Designing a minibinder for a TetR family regulator

The target is a putative TetR family transcriptional regulator from Carnobacteriaceae, possibly a single domain of it: MARKKTILKSQILETAYQVVKTEGFEGFTARNIAKKMDCSTQPIYLEFKNMDDLKQELVVKIKNYIDETIYTKERTEDPLLNMCLNYVYFAKEEPVFFKALFFESQLDTDQMHDISLDKMIEVFKQNEGTKDLSKAEKMKLFKNIWITVHGTAVLIAQGFLKFHEKDVTDYINQVLVQHVPNYTA

The starting binder has 88 residues: SDLEKFSPEETEELLDQLADISSSRFRTLVRFMADDDDRDDYLRQLEDAEDDDDATDDDRRRLQRRIARRLLGDDPDKLQGARDFYNF

Predicted starting complex, target first:
């Protein structure tokens, strides 16, 4: 390798990602990212047209994280419970990142709804208790689950509700029993 | 019952509302509501319209409205599901 230090596009993107995870979007500036990398802002603008260009690629990375962490990660044999638990765990384990995504309004809400609805509908299609629900029934069920799970996550991220895994699991199961036909915990 | 009838006026209002949502959100509506046989065709029509450099916002709204009408018809279940989708 030549003696010249090279700043890669992937290093810029990873640094920006870590900034958002730890400082939220308030820290998402070329100056702060360059400071974290111990360089000027020039390498950033050599790789990205502007900060919006960097943010668009960052959004892709964030969507992948959300998919892996919330919608793919298996904690139990029950995919519906997994989705609910993973969401609450995200708020507990990454409260700064959670708040950046939901309170700083930097993501398109359509992007979040697309992922959530598509994933939950696929789970409904595979579950004996939900696969034969009508379109209206599936949408109503999605709303009830999402409002409950998101509200729980917000309370945990804000520190108004303490996370205890058994209590959260029991609460989620109670909500699923109430709203999912023939659901057994 | 679990379903409410939509008056013709309520149906037209819902179609207007759905025509106005973003292209991304409208594609999600299609993925949720469309029968398997029709889903790819609707998504292709929407993609073609987005790729058309000459299409106006009004052109896209009219396409979304036409697809929404075909997708929902006068089926109370589909109309209720789409209204709940819109409001969420």
């Amino acid at each position: 390798m030549a003696r010249k230090k090279t700043i890669l596009k992937s290093q810029i993107l990873e640094t920006a990602y870590q900034v958002v995870k730890t400082e939220g979007f308030e820290g998402f500036t070329a100056r702060n990212i360059a400071k974290k990398m111990d360089c000027s802002t020039q390498p950033i603008y050599l790789e990205f047209k502007n900060m919006d260009d960097l943010k668009q690629e960052l959004v892709v990375k964030i969507k992948n994280y959300i998919d892996e962490t919330i919608y793919t990660k298996e904690r139990t044999e029950d995919p519906l419970l997994n989705m609910c638990l993973n969401y609450v765990y995200f708020a507990k384990e990454e409260p700064v990142f959670f708040k950046a995504l939901f309170f700083e309004s930097q993501l398109d809400t359509d992007q979040m709804h697309d992922i959530s609805l598509d994933k939950m509908i696929e789970v409904f299609k595979q579950n004996e208790g939900t696969k034969d629900l009508s379109k209206a029934e599936k949408m109503k069920l999605f709303k009830n689950i999402w409002i409950t799970v998101h509200g729980t996550a917000v309370l945990i991220a804000q520190g108004f509700l303490k996370f205890h895994e058994k209590d959260v699991t029991d609460y989620i199961n109670q909500v699923l029993v109430q709203h999912v036909p023939n659901y057994t915990a | 019952s679990d379903l409410e009838k939509f008056s013709p006026e309520e149906t037209e209002e819902l179609l207007d509302q759905l025509a106005d949502i973003s292209s991304s959100r409208f594609r999600t509506l299609v993925r949720f509501m469309a029968d398997d046989d029709d889903r790819d065709d609707y998504l292709r029509q929407l993609e073609d319209a987005e790729d058309d450099d000459d299409a106006t916002d009004d052109d896209r709204r009219r396409l979304q409205r036409r697809i929404a009408r075909r997708l929902l018809g006068d089926d109370p279940d589909k109309l209720q599901g789409a209204r709940d989708f819109y409001n969420f």

The site is largely helical and includes the target's acidic Asp110, Asp114 and Asp118, its basic Lys135 and Lys143, and nonpolar residues such as Ile121, Met139 and Trp146. The binder meets it mainly with helix 2, helix 5 and its C-terminal tail. All structures here are computed, and outcomes reflect predictions about the interface, not measurements of affinity.

What does S22K/R31W do to the starting design? The variant ranks far lower, and the model cannot place it reliably. Binder Ser22 originally hydrogen-bonds to target Asp110, while Arg31 in helix 2 forms a salt bridge with target Asp118. Tryptophan has no charge to sustain that bridge, though either mutation could be responsible.

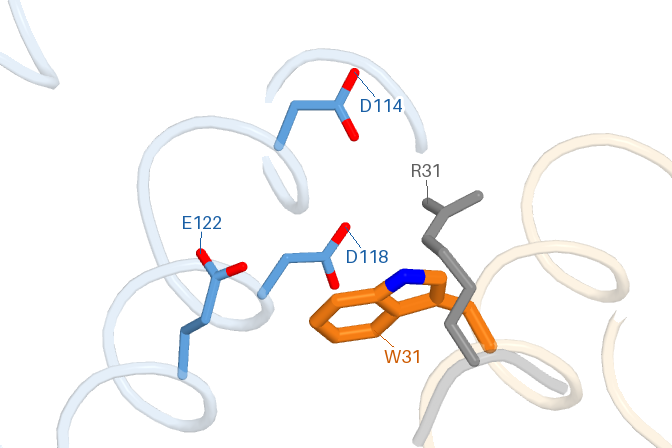
R31W near target Asp114, Asp118 and Glu122, with the old side chain gray, the new one orange and target residues blue. In every panel, a dashed line is a polar contact in that particular model; only those that persist from model to model count as bonds in the text.

How does G81E/F88I fare? Predicted affinity is much lower, with no dependable binding arrangement. The binder's terminal Phe88 normally rests against target Met139, Phe142, Lys143, Trp146 and Ile147, a surface that isoleucine may cover poorly. Glutamate also adds bulk and charge where Gly81 of helix 5 grazes the target.

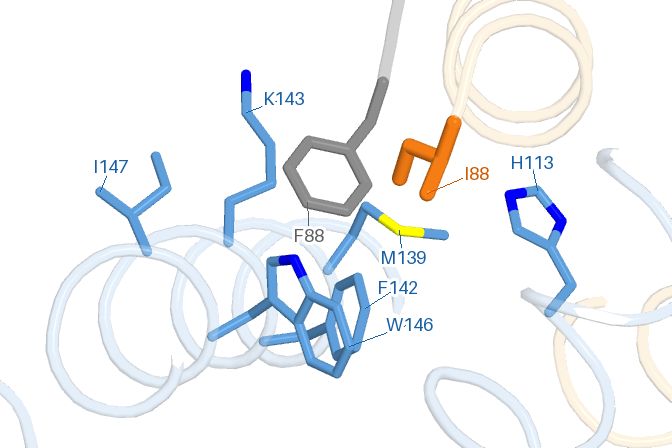
F88I beside target Met139, Phe142, Trp146 and Ile147.

What follows from S22P/R31K? It scores far below the start, and its position on the target is uncertain. Proline removes the loop hydroxyl that bonds to target Asp110. Lysine keeps a positive charge for target Asp118 but may lack arginine's reach and hydrogen-bonding geometry.

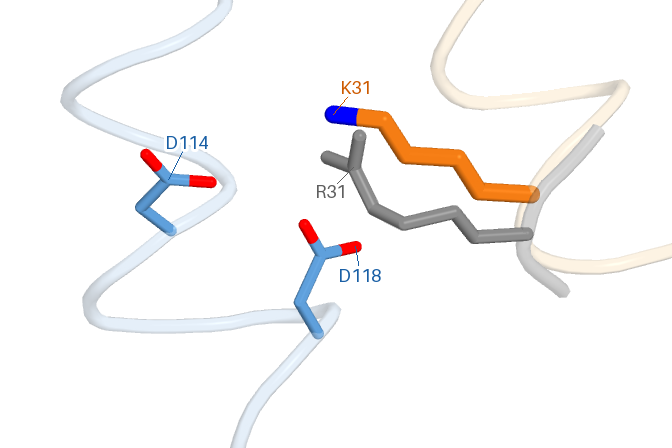
R31K with target Asp114 and Asp118.

How does R25N/D77Y compare? By the model it is much less likely to bind, and no convincing complex emerges. In the start, binder Asp77 in helix 5 hydrogen-bonds to target Ser134 and the backbone of Lys135 and Ala136. A bulky tyrosine probably cannot copy this, and the other mutation shortens binder Arg25, which leans on target Asp110.

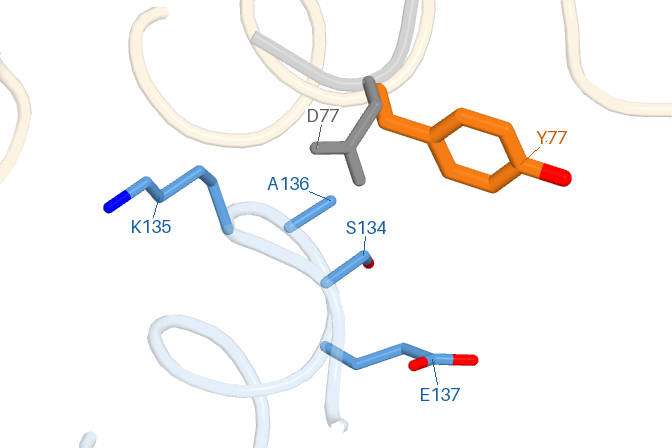
D77Y, overlaid on the earlier pose, near target Ser134, Lys135 and Ala136.

What happens with D2N/F88M? The variant ranks far lower and cannot be positioned with confidence. Binder Asp2 lies in a loop without lasting target contact, so suspicion falls on position 88. Methionine is nonpolar, but may not replace a flat ring against target Phe142 and Trp146.

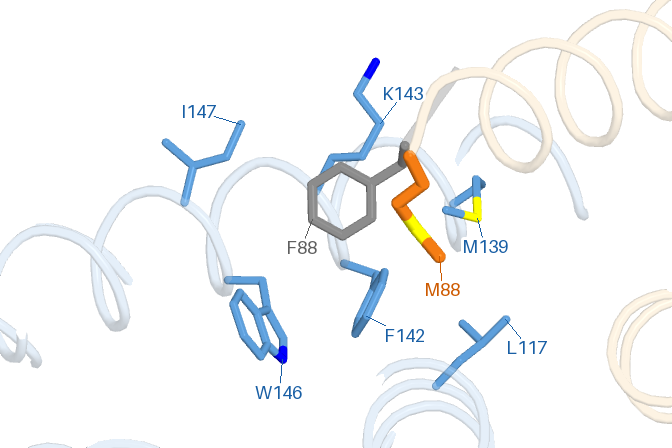
F88M, overlaid on the earlier pose, near target Met139, Phe142 and Trp146.

Where does D77E/K78R rank? It falls far below the start, with no reliable placement, although both charges are conserved. Glutamate's extra carbon may push the binder's carboxylate out of register with target Ser134 and the adjoining backbone. Binder Lys78 only brushes target Lys135, but its replacement could also contribute.

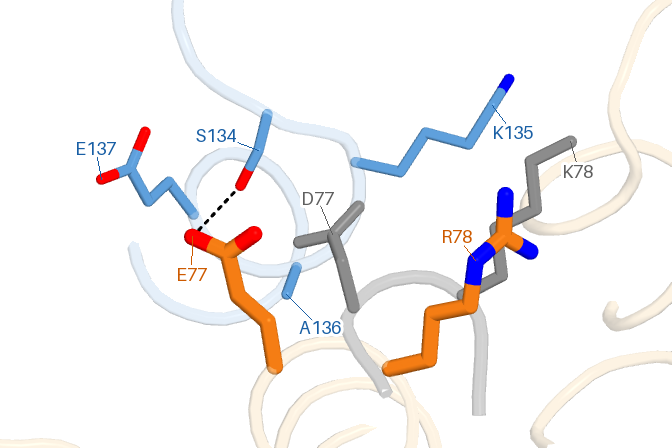
D77E/K78R beside target Ser134, Lys135 and Ala136.

What is the effect of S24D/F88V? This is expected to be a much weaker binder, and its docking is unresolved. Binder Ser24 in helix 2 hydrogen-bonds to target Asp114, which an aspartate would probably repel. Valine, meanwhile, offers the target's nonpolar patch much less surface than phenylalanine does.

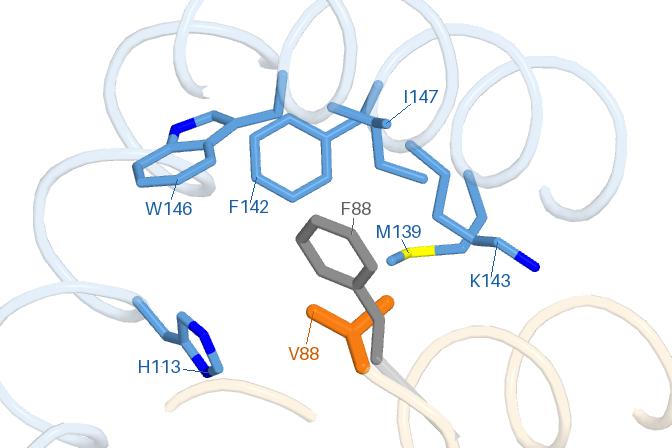
F88V, overlaid on the earlier pose, near target Phe142, Trp146 and Ile147.

How does the model judge G81S/F88Y? It scores far below the start and yields no trustworthy pose. Each mutation adds a hydroxyl near target Met139, and burying such groups without good hydrogen-bond partners could be costly.

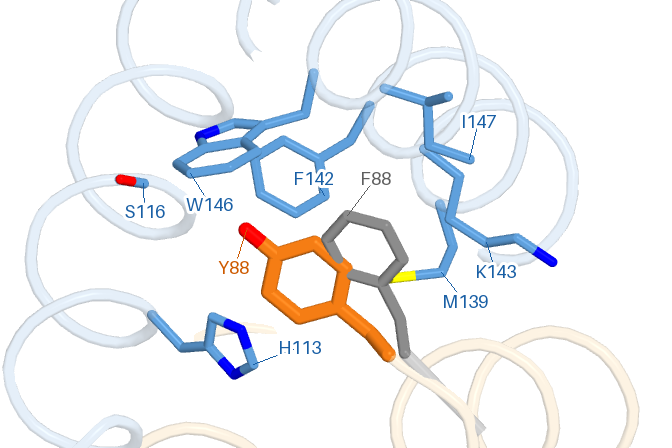
F88Y, overlaid on the earlier pose, near target His113, Met139 and Trp146.

What comes of R25I/F32Q? Predicted affinity is far lower, and the binding geometry is uncertain. Binder Phe32 in helix 2 originally nestles among target Ile121, Lys135, Lys138 and Met139. Polar glutamine probably suits their hydrocarbon portions less well, while R25I removes a positive charge near target Asp110.

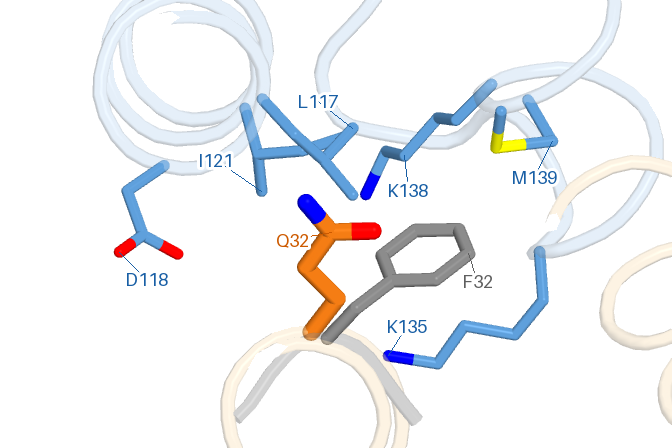
F32Q, overlaid on the earlier pose, among target Ile121, Lys135, Lys138 and Met139.

How does D53P/G81A fare? It ranks higher and becomes the best design so far, so both mutations carry forward. Where glycine hardly reaches the target, binder Ala81 sits against target Lys135 and Ala136. Binder Arg25 also gains a salt bridge to target Asp114. A methyl group plausibly fills a small gap that suits glutamate or serine less well. Binder position 53 has no steady contact before or after, but proline could help by stiffening its loop, so neither mutation earns sole credit.

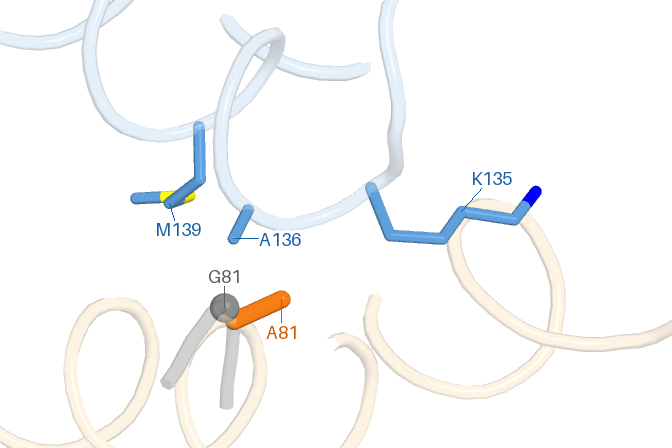
G81A beside target Lys135, Ala136 and Met139.

What does T28Y/F32Y do to this design? Predicted affinity is about unchanged, and the mutations are not kept. Binder Thr28 in helix 2 touches target Asp114, whereas Tyr28 also reaches target Ile115 and Asp118. Binder Tyr32 retains the phenylalanine's packing and adds target Leu117. Other packing appears elsewhere, but binder Phe88 loses target Met139, so gains and losses may cancel.

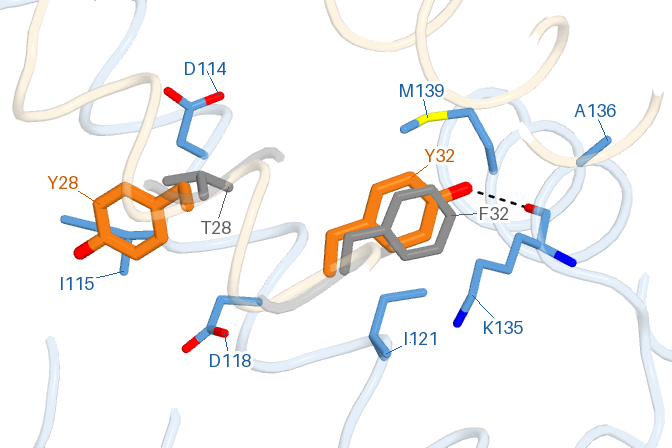
T28Y/F32Y with target Asp114, Asp118, Ile121, Lys135 and Met139.

Where does K5R/R31L stand? It scores far below the best design so far. Binder position 5, in a loop, has no steady target contact with either side chain. Binder Leu31 only skims target Asp118, so losing arginine's salt bridge is the likelier cause.

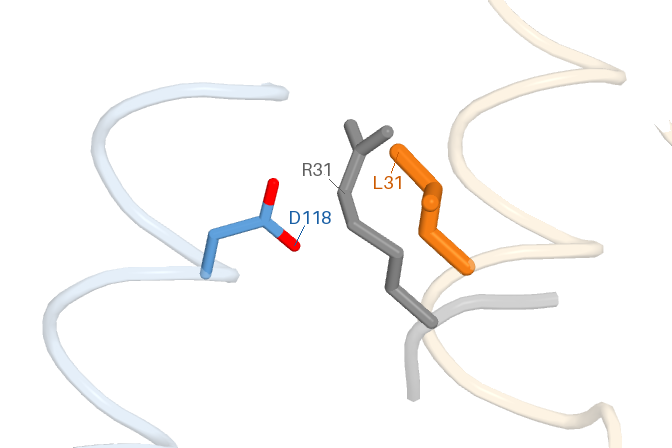
R31L beside target Asp118.

What happens with F32Y/F88Y? The variant is much less likely to bind, by the model. Binder Tyr32 keeps its packing and adds hydrogen bonds to the target backbone at Lys135 and Met139. Binder Tyr88 picks up target His113 but loses Met139, Trp146 and Ile147. Since F32Y is tolerated alongside T28Y, the hydroxyl at position 88 is the stronger suspect.

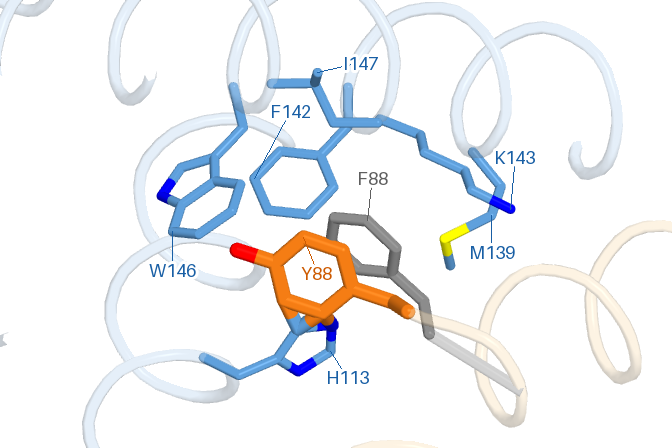
F88Y with target His113, Met139, Phe142, Trp146 and Ile147.

How does L3N/D77N compare? It ranks far lower, without a credible bound arrangement. Binder Leu3, in a loop, makes only glancing contact with target Ala136. Asparagine at binder position 77 preserves size but loses the charge, which may weaken the hydrogen bonds around target Ser134.

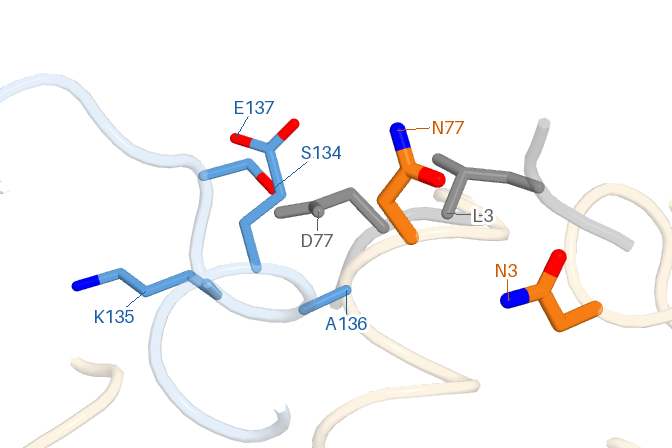
L3N/D77N, overlaid on the earlier pose, near target Ser134, Lys135 and Ala136.

What follows from D77E/F88Y? A much weaker binder is expected, and the model cannot settle its placement. Both mutations appear in earlier low-ranking variants. Together they may disturb the hydrogen bonds around target Ser134 and the packing around target Trp146.

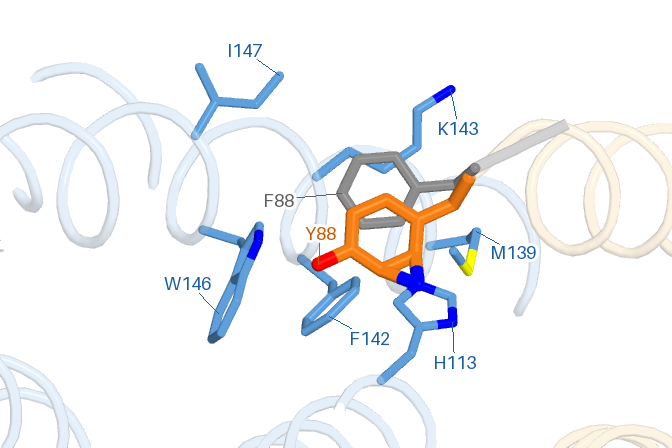
F88Y near target Met139, Phe142, Lys143 and Trp146.

What is the effect of R39Q/K78H? It scores above the best design so far, and both mutations are kept. Binder Arg39 in helix 3 lies near target Lys125, so neutral glutamine, which makes no steady contact, may relieve repulsion. Binder His78 rests against target Lys135, which the old lysine scarcely touches. Less positive charge near target lysines is a plausible explanation for both, though their contributions cannot be separated.

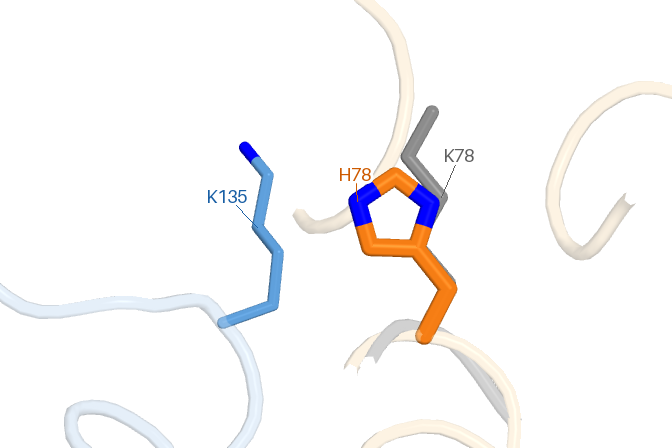
K78H beside target Lys135.

The best design overall carries R39Q/D53P/K78H/G81A, ranks far above the start and has a confidently predicted interface: SDLEKFSPEETEELLDQLADISSSRFRTLVRFMADDDDQDDYLRQLEDAEDDPDATDDDRRRLQRRIARRLLGDDPDHLQAARDFYNF

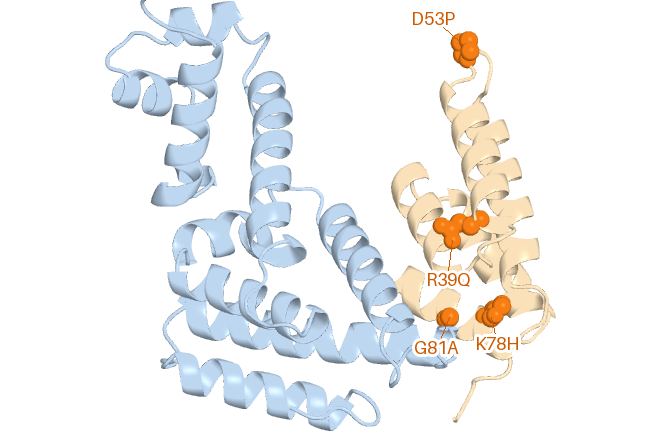
The final complex, with the target pale blue, the binder pale orange and side chains that differ from the start as orange spheres.

For this target, the predictions favor nonpolar packing flanked by well-matched polar groups. Binder Phe88 covers the target patch around Phe142 and Trp146, binder Phe85 meets target Leu117 and Met139, and an aromatic ring at binder position 32 lies against target Ile121. Binder Arg25 and Arg31 pair with target Asp114 and Asp118, binder Asp84 pairs with target Lys143, and binder Asp77 supplies a short carboxylate for target Ser134 and the neighboring backbone.

They also favor a small alanine at binder position 81 and largely neutral side chains at 39 and 78. Because mutations come in pairs, individual preferences remain inferences. The predictions argue against replacing binder Arg31, Asp77 or Phe88, even with close chemical relatives, against polar side chains at 81, and against placing like charges across the interface.